Student: How does a binder grip a patch that mixes small and greasy side chains with charged ones, where burying a charge without a partner is costly? The target is a bacterial protein N-acetyltransferase of the RimJ/RimL family, and the binder is a nanobody.

Target: MQVPVLTTERLELVSLSKDFLAASLAGERARAEQLGGFELPREWPGTHAPLLRMRLEDLEGDASLQPWLLRALVRPGAGRLMVGYVNFHGAPDERGAVELGYEVFPEHRRQGYAWETVRAVMAWAQREHGIRHFVASVSPGNAPSLAMVRKLGFTRTGSRWDEVDGEELVFEHVTG

Starting binder: EVQLVESGGGLVQAGGSLRLSCVASGIDFLPDLMAWYRQPPGNERDWVATIFTDSTVYADSVKGRFTVSRDNAKNTLYLQMNSLEPEDTATYYCWDYDRDIWGQGTLVTVSS

Modelled complex:
């Protein structure tokens, strides 16, 4: 199944295939760029290797998950540079909720890319799969993400402890 | 109108201590989620600490030296700063997440 590219005002959100993830983890930069159709940041996968490994394992277990998992944020035209990523952590859970995560790479921040991206993937999930329940977990020191979830109308519903990330605040949004 | 007013800033020698206050007015008690931020001269605001319920999380650069506490009877959030370094020089702000309001800031200058 081919996962369609999503577009925003300024970005293409390109789904990352199993082969792309494997090539990235193997250090095969040229092949990863060919498979993705965009230019990778200089240090890829860098600190993201654990995330890529996790998503590769997910896809090896169930290829149908790909639409929910990683998408590269790509700026078309000027070299088609990857400026970040977005994903849901999986398909909808038993409540019908999906949890989203994202990052705009530091040199590309403060241009509204995260806002565009999150709105686009939420609209896609709502339009294509009827999703009405979204979850985000945000580290207490991540002011940009805290501001974003507030602007998106998310409500803080709790917190949880994660052995890797420590204390995280949990926000939820239910659309009408 | 809800307002946050920081105070307690000033000039201090390296190795010294200061206690900052953030008084919330116009509400009956302190918001559940609040934070301290600081803005060094010529730089962007940096996160210092976040308090929610009875839990506090600190930035690595201040961990072990700074302590956040609250006094709900006085509607005041405190930042106790010990072992101050010149790099701690900044304007310090408190922030109310739910209302997205900031105080006016209080300047801390740490001399070497």
């Amino acid at each position: 199944m081919q996962v369609p590219v999503l577009t925003t005002e300024r970005l293409e959100l390109v789904s990352l295939s199993k082969d792309f993830l494997a090539a990235s983890l193997a250090g095969e930069r040229a092949r990863a760029e060919q498979l993705g159709g965009f230019e990778l940041p200089r240090e890829w996968p860098g600190t993201h290797a654990p995330l890529l490994r996790m998503r590769l394992e997910d896809l090896e277990g169930d290829a149908s998950l790909q639409p929910w998992l990683l998408r590269a944020l790509v700026r078309p035209g000027a070299g088609r540079l990857m400026v970040g990523y977005v994903n849901f952590h999986g398909a909808p859970d038993e409540r019908g909720a999906v949890e989203l995560g994202y990052e705009v790479f530091p040199e590309h921040r403060r241009q509204g890319y995260a806002w565009e991206t999150v709105r686009a993937v939420m609209a896609w999930a709502q339009r294509e799969h009827g999703i009405r329940h979204f979850v985000a977990s945000v580290s207490p020191g991540n002011a940009p993400s805290l501001a974003m979830v507030r602007k998106l109308g998310f409500t803080r519903t709790g917190s949880r402890w994660d052995e890797v990330d420590g204390e995280e605040l949990v926000f939820e949004h239910v659309t009408g | 109108e809800v307002q946050l007013v920081e105070s307690g800033g000033g000039l201090v020698q390296a190795g010294g201590s200061l206690r900052l206050s953030c008084v919330a007015s116009g509400i009956d008690f302190l918001p559940d989620l609040m934070a301290w931020y600081r803005q060094p001269p010529g730089n962007e605001r940096d996160w210092v600490a976040t308090i929610f319920t009875d839990s506090t999380v600190y930035a690595d650069s201040v961990k072990g030296r700074f302590t956040v506490s609250r006094d709900n009877a006085k509607n005041t959030l405190y930042l106790q700063m010990n072992s101050l370094e010149p790099e701690d020089t900044a304007t310090y702000y408190c922030w109310d997440y739910d209302r997205d309001i900031w105080g006016q800031g209080t300047l801390v200058t740490v001399s070497s």

Tutor: It has to match nonpolar surface in shape while leaving polar groups with partners or water. The structures and binding effects we discuss are all computed rather than measured. Numbering is sequential along each chain, not by an antibody scheme.

Student: Binder V57, in CDR2, rests against the target's loop residue P140. What does V57L do?

Tutor: It lowers predicted affinity. No reliable pose emerges, so I can only infer that the longer, differently branched leucine fits this spot less well.

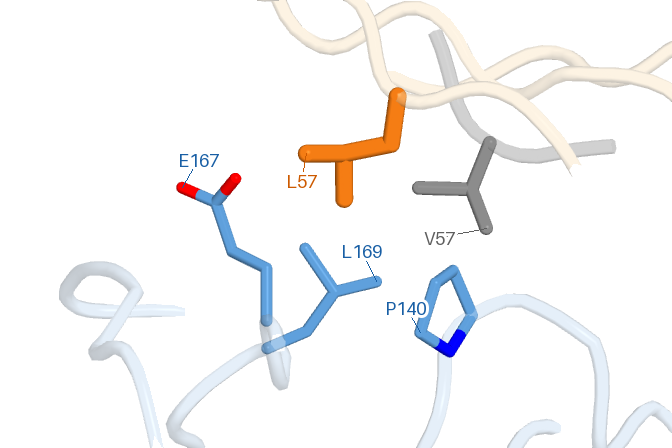
V57L near target P140, E167 and L169, with the old side chain gray, the new one orange and target residues blue. Dashes in these pictures mark polar contacts in a single prediction; the text counts only contacts that most of the models share.

Student: Also in CDR2, F52 lies against target P140, E167 and L169. What about F52K?

Tutor: Predicted affinity is lower. Lysine forms a salt bridge with E167 and still touches L169, but leaves P140. An ion pair probably doesn't repay the loss of a broad aromatic face.

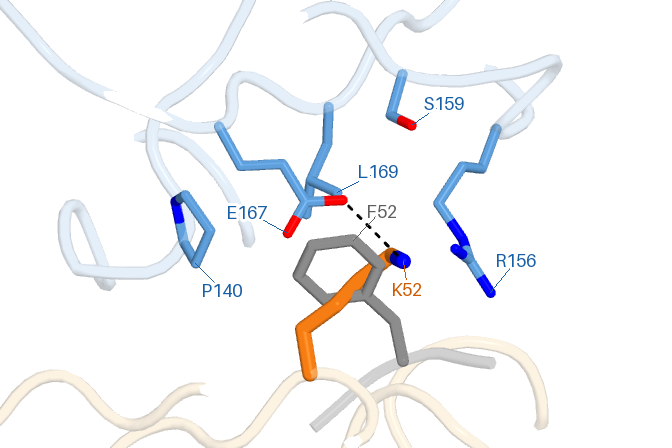
F52K among target P140, R156, S159, E167 and L169.

Student: W95, in CDR3, contacts L146 on the target's helix. How does W95M fare?

Tutor: Predicted affinity is essentially unchanged, and the starting design stays. Methionine only grazes target A143, and the pose shifts. Among other changes, binder D98 gains a salt bridge to target R150 while binder D32 loses one to target R156. Gains and losses may cancel.

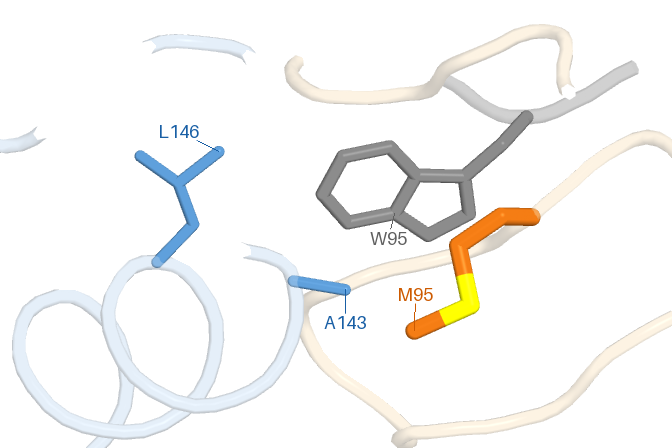
W95M beside target A143 and L146.

Student: F29, in CDR1, has no lasting contact with the target. What happens with F29S?

Tutor: Predicted affinity is higher, so this becomes the best design so far and later steps build on it. Serine makes no lasting contact either, so the contacts don't explain the gain. An effect on the loop's shape is one possibility.

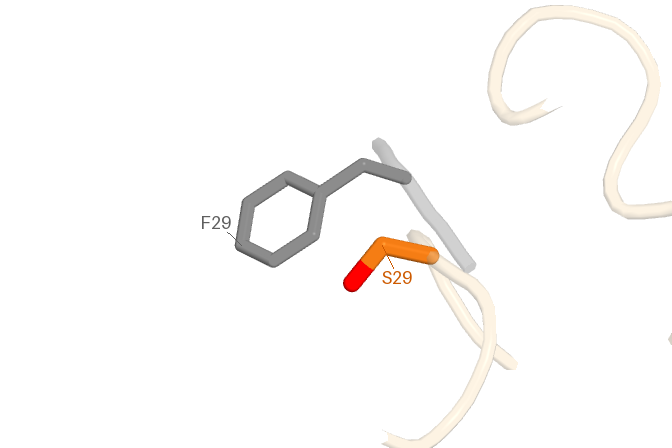
F29S, with no target residue near enough to draw.

Student: In this design, binder F52 touches just target L169. And F52R?

Tutor: Much lower predicted affinity, with no dependable pose. As with lysine, a flexible, positive side chain seems a poor substitute for the ring, even with target E167 nearby.

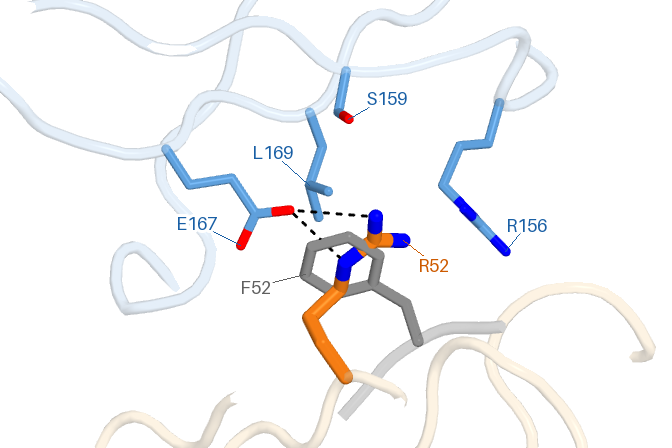
F52R near target R156, S159, E167 and L169.

Student: Binder V57 now touches target P140 and E167, while D98, in CDR3, brushes target R150. What does V57L+D98E give?

Tutor: Predicted affinity drops sharply. Leucine keeps both contacts and E98 makes a backbone hydrogen bond with R150, so these contacts don't explain the drop. V57L was unfavorable in the starting design, but the two mutations can't be separated here.

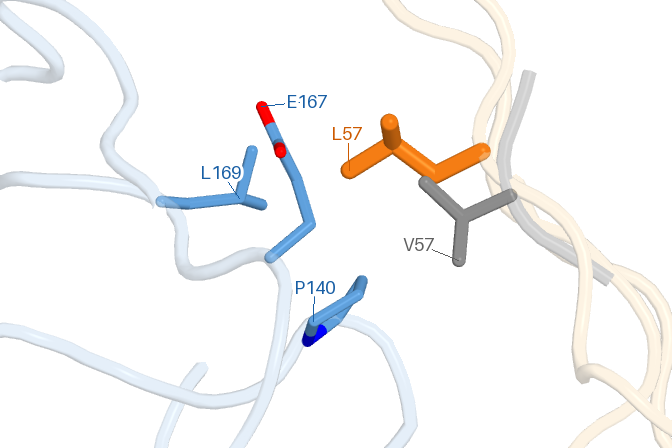
V57L beside target P140, E167 and L169.

Student: Y97, in CDR3, lies against target L146, R150 and F171, with a backbone hydrogen bond to R150. How about Y97R?

Tutor: Predicted affinity is far lower, and the pose is uncertain. Arginine would bring a positive charge to a largely hydrophobic patch flanked by the target's own arginines, which probably disfavors it.

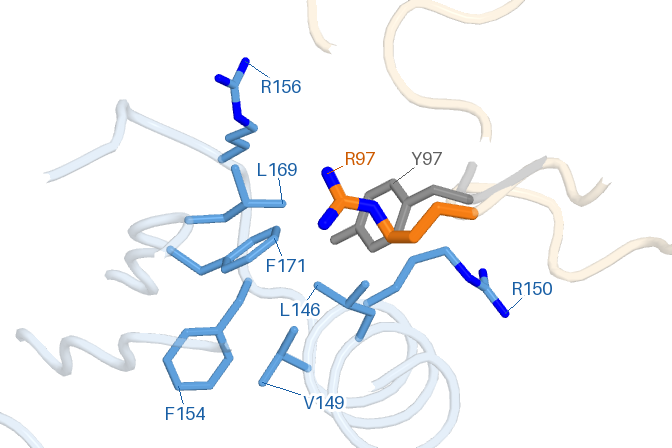
Y97R, laid onto the earlier design's pose, near target L146, R150, R156 and F171.

Student: T50, in CDR2, touches target P140 and hydrogen-bonds to its backbone. What comes of T50P?

Tutor: A large fall in predicted affinity, without a trustworthy pose. Proline has neither a hydroxyl nor a backbone NH to donate a hydrogen bond, and it may also distort the binder's strand.

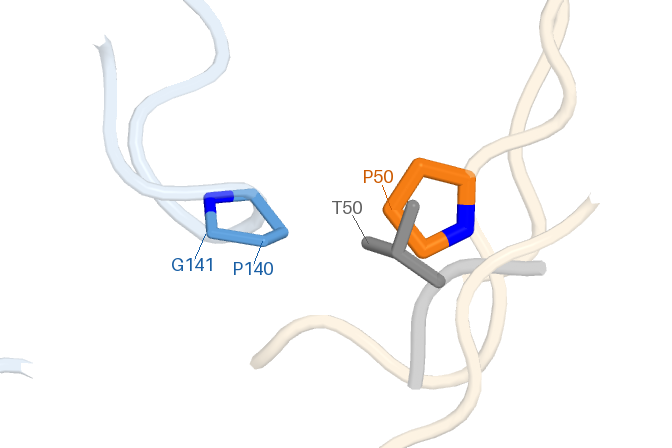
T50P next to target P140 and G141.

Student: Binder T50 and V57 both touch target P140, and V57 also reaches E167. What of T50Y+V57Y?

Tutor: The pair has much lower predicted affinity and no convincing pose. Two large rings may crowd the target loop, though this step can't divide the blame.

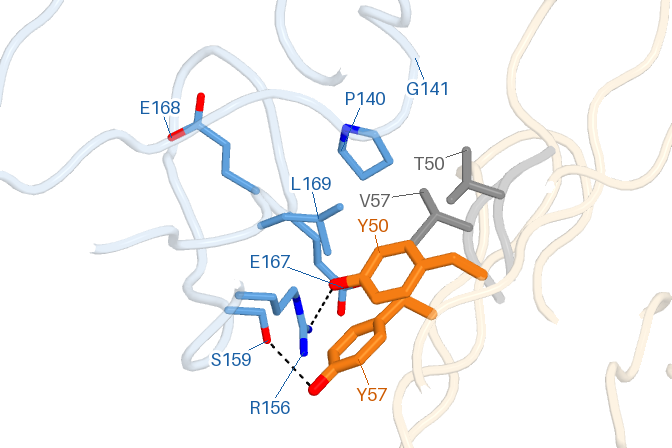
T50Y+V57Y near target P140, G141, E167 and L169.

Student: T53, in CDR2, only skims target R156. What does T53H do?

Tutor: Predicted affinity falls steeply, and no pose is well supported. So faint a contact explains little. Perhaps the bulkier ring disturbs CDR2 or sits badly beside the arginine.

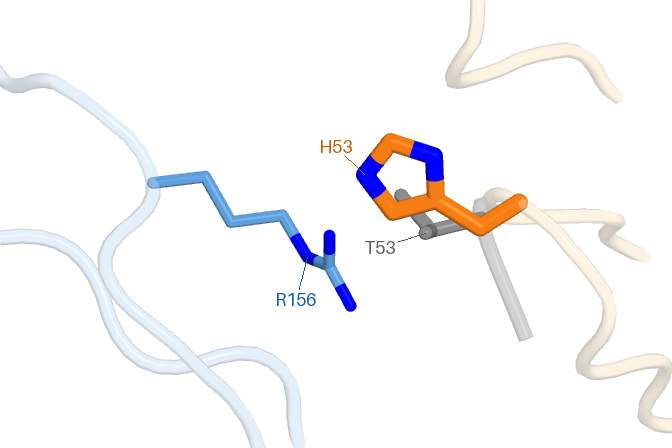
T53H, laid onto the earlier design's pose, beside target R156.

Student: L33, in CDR1, touches target L169, and binder D98 brushes target R150. How does L33F+D98L turn out?

Tutor: Predicted affinity is lower. F33 reaches target R156, L169 and F171, while L98 still hardly meets R150. However, binder T50 loses its hydrogen bond and packing with target P140, and binder Y37 loses its hydrogen bond to the backbone of target A143. The added contacts may come at the expense of these anchors.

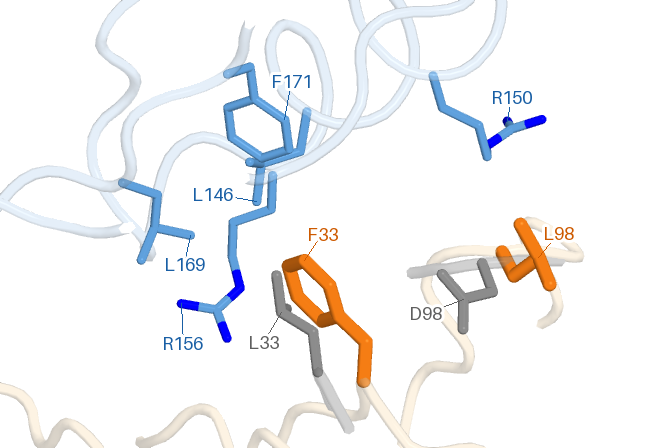
L33F+D98L near target L146, R150, R156, L169 and F171.

Student: Back to binder W95, against target L146. What about W95Y?

Tutor: Predicted affinity is much lower, with no reliable pose. Since methionine was tolerated, an aromatic ring seems neither necessary nor sufficient. Tyrosine's hydroxyl or rigid shape may suit this nonpolar spot poorly.

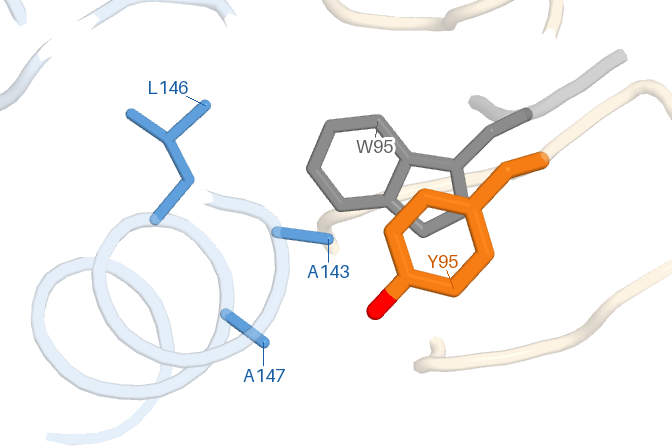
W95Y beside target A143, L146 and A147.

Student: And T50Y alone, replacing the threonine that holds target P140?

Tutor: That gives far lower predicted affinity. The pose shifts: Y50 hydrogen-bonds to the backbone of target L25 and touches L25, P45 and A49, on a different patch. Binder W47 and V57 lose target P140, and binder F52 loses target L169. The original site probably has no room for the ring.

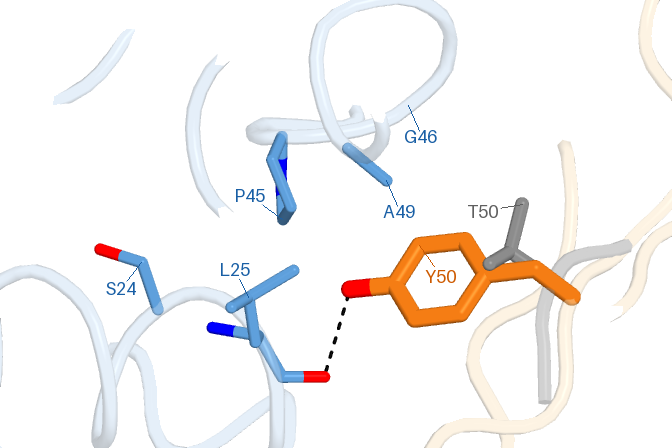
T50Y, with the old binder laid onto the new pose, near target L25, P45 and A49.

Student: What does L33W+D98Y do, where binder L33 touches target L169 and binder D98 grazes target R150?

Tutor: It lowers predicted affinity greatly and leaves the pose unresolved. Added bulk may be the trouble, but neither mutation is tested alone.

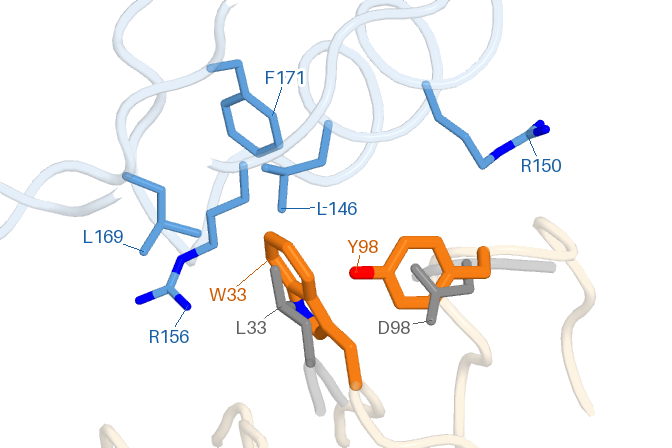
L33W+D98Y near target L146, R150, R156, L169 and F171.

Student: Binder F52 sits against target L169. How does F52W compare?

Tutor: Predicted affinity rises, and F52W joins F29S in the best design so far. Tryptophan spans target P140, E167 and L169, although binder V57 loses its P140 contact. The larger ring probably covers this shallow surface better, keeping the flat face that lysine and arginine lack.

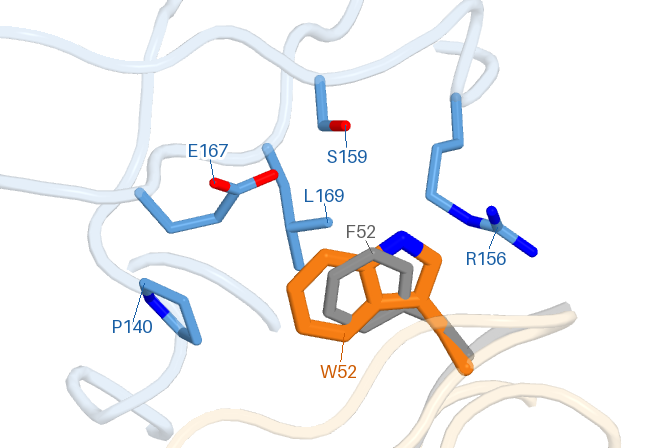
F52W among target P140, R156, S159, E167 and L169.

Student: Binder T50 still hydrogen-bonds to and touches target P140, and D100, in CDR3, touches target A147. What about T50S+D100N?

Tutor: Predicted affinity is far lower, and no pose can be trusted. Serine keeps the hydroxyl but lacks threonine's methyl, while asparagine removes a negative charge near target R150. Either loss could matter.

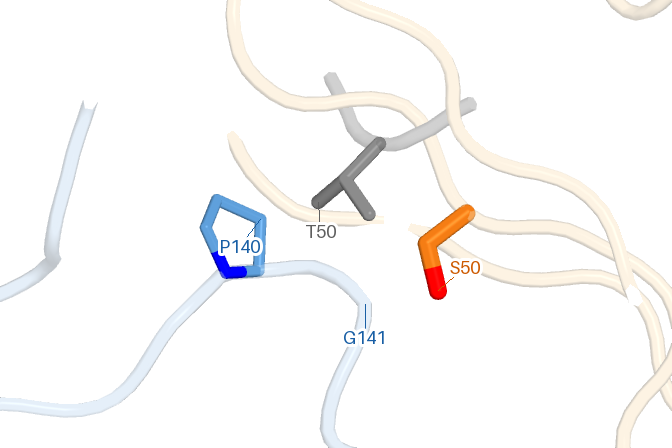
T50S next to target P140 and G141.

Student: Binder Y97 lies on target L146, R150 and F171, with its backbone hydrogen bond to R150. R99, also in CDR3, has no persistent contact. What does Y97M+R99Y do?

Tutor: Predicted affinity is higher, and both mutations are kept. M97 retains the three packing contacts without the hydrogen bond, and Y99 makes no persistent contact. Binder T53 gains a hydrogen bond to target R156, and binder D98 a salt bridge to target R150. Meanwhile, binder L33 loses target L169 and binder W52 loses target P140. Methionine may mold to the patch, or removing R99's charge may ease the approach to the target's arginines; neither effect is isolated.

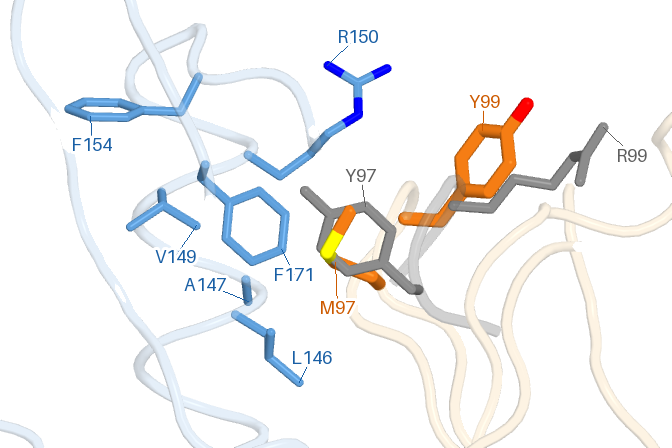
Y97M+R99Y near target L146, A147, R150 and F171.

Student: Which design comes out best overall?

Tutor: The one carrying F29S+F52W+Y97M+R99Y. Its predicted affinity is much higher than the starting design's, and its interface is modelled with confidence.

Final binder: EVQLVESGGGLVQAGGSLRLSCVASGIDSLPDLMAWYRQPPGNERDWVATIWTDSTVYADSVKGRFTVSRDNAKNTLYLQMNSLEPEDTATYYCWDMDYDIWGQGTLVTVSS

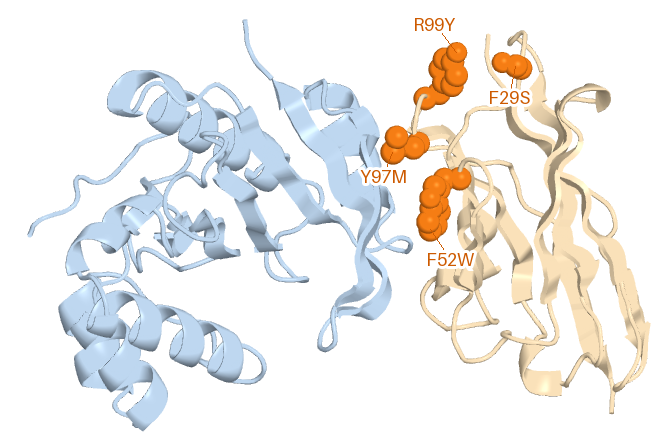
The final complex, with the target pale blue, the binder pale orange and side chains that differ from the start as orange spheres.

Student: So what does this target want from a binder?

Tutor: At the target's P140 loop, the predictions favor compact T50 with its hydrogen bond, supported by binder W47 and V57. Binder Y37 hydrogen-bonds to the backbones of target G141 and A143. Binder position 52 does best with a broad aromatic, with tryptophan covering target R156, E167 and L169.

Along the target's helix, they favor hydrophobic side chains: binder W95 against A143 and L146, and binder M97, or the original tyrosine, against L146, R150 and the strand's F171. The target's arginines take polar partners, with binder D32 and T53 at R156 and binder D98 at R150. Away from the contacts, serine is preferred to phenylalanine at binder position 29.

The predictions argue against positive charge at binder positions 52 and 97, proline or tyrosine at 50, leucine at 57, histidine at 53 and tyrosine at 95. Enlarging 33 and 98 together is also disfavored. An extra contact seems worth little if it loosens the hold on the target's P140 loop.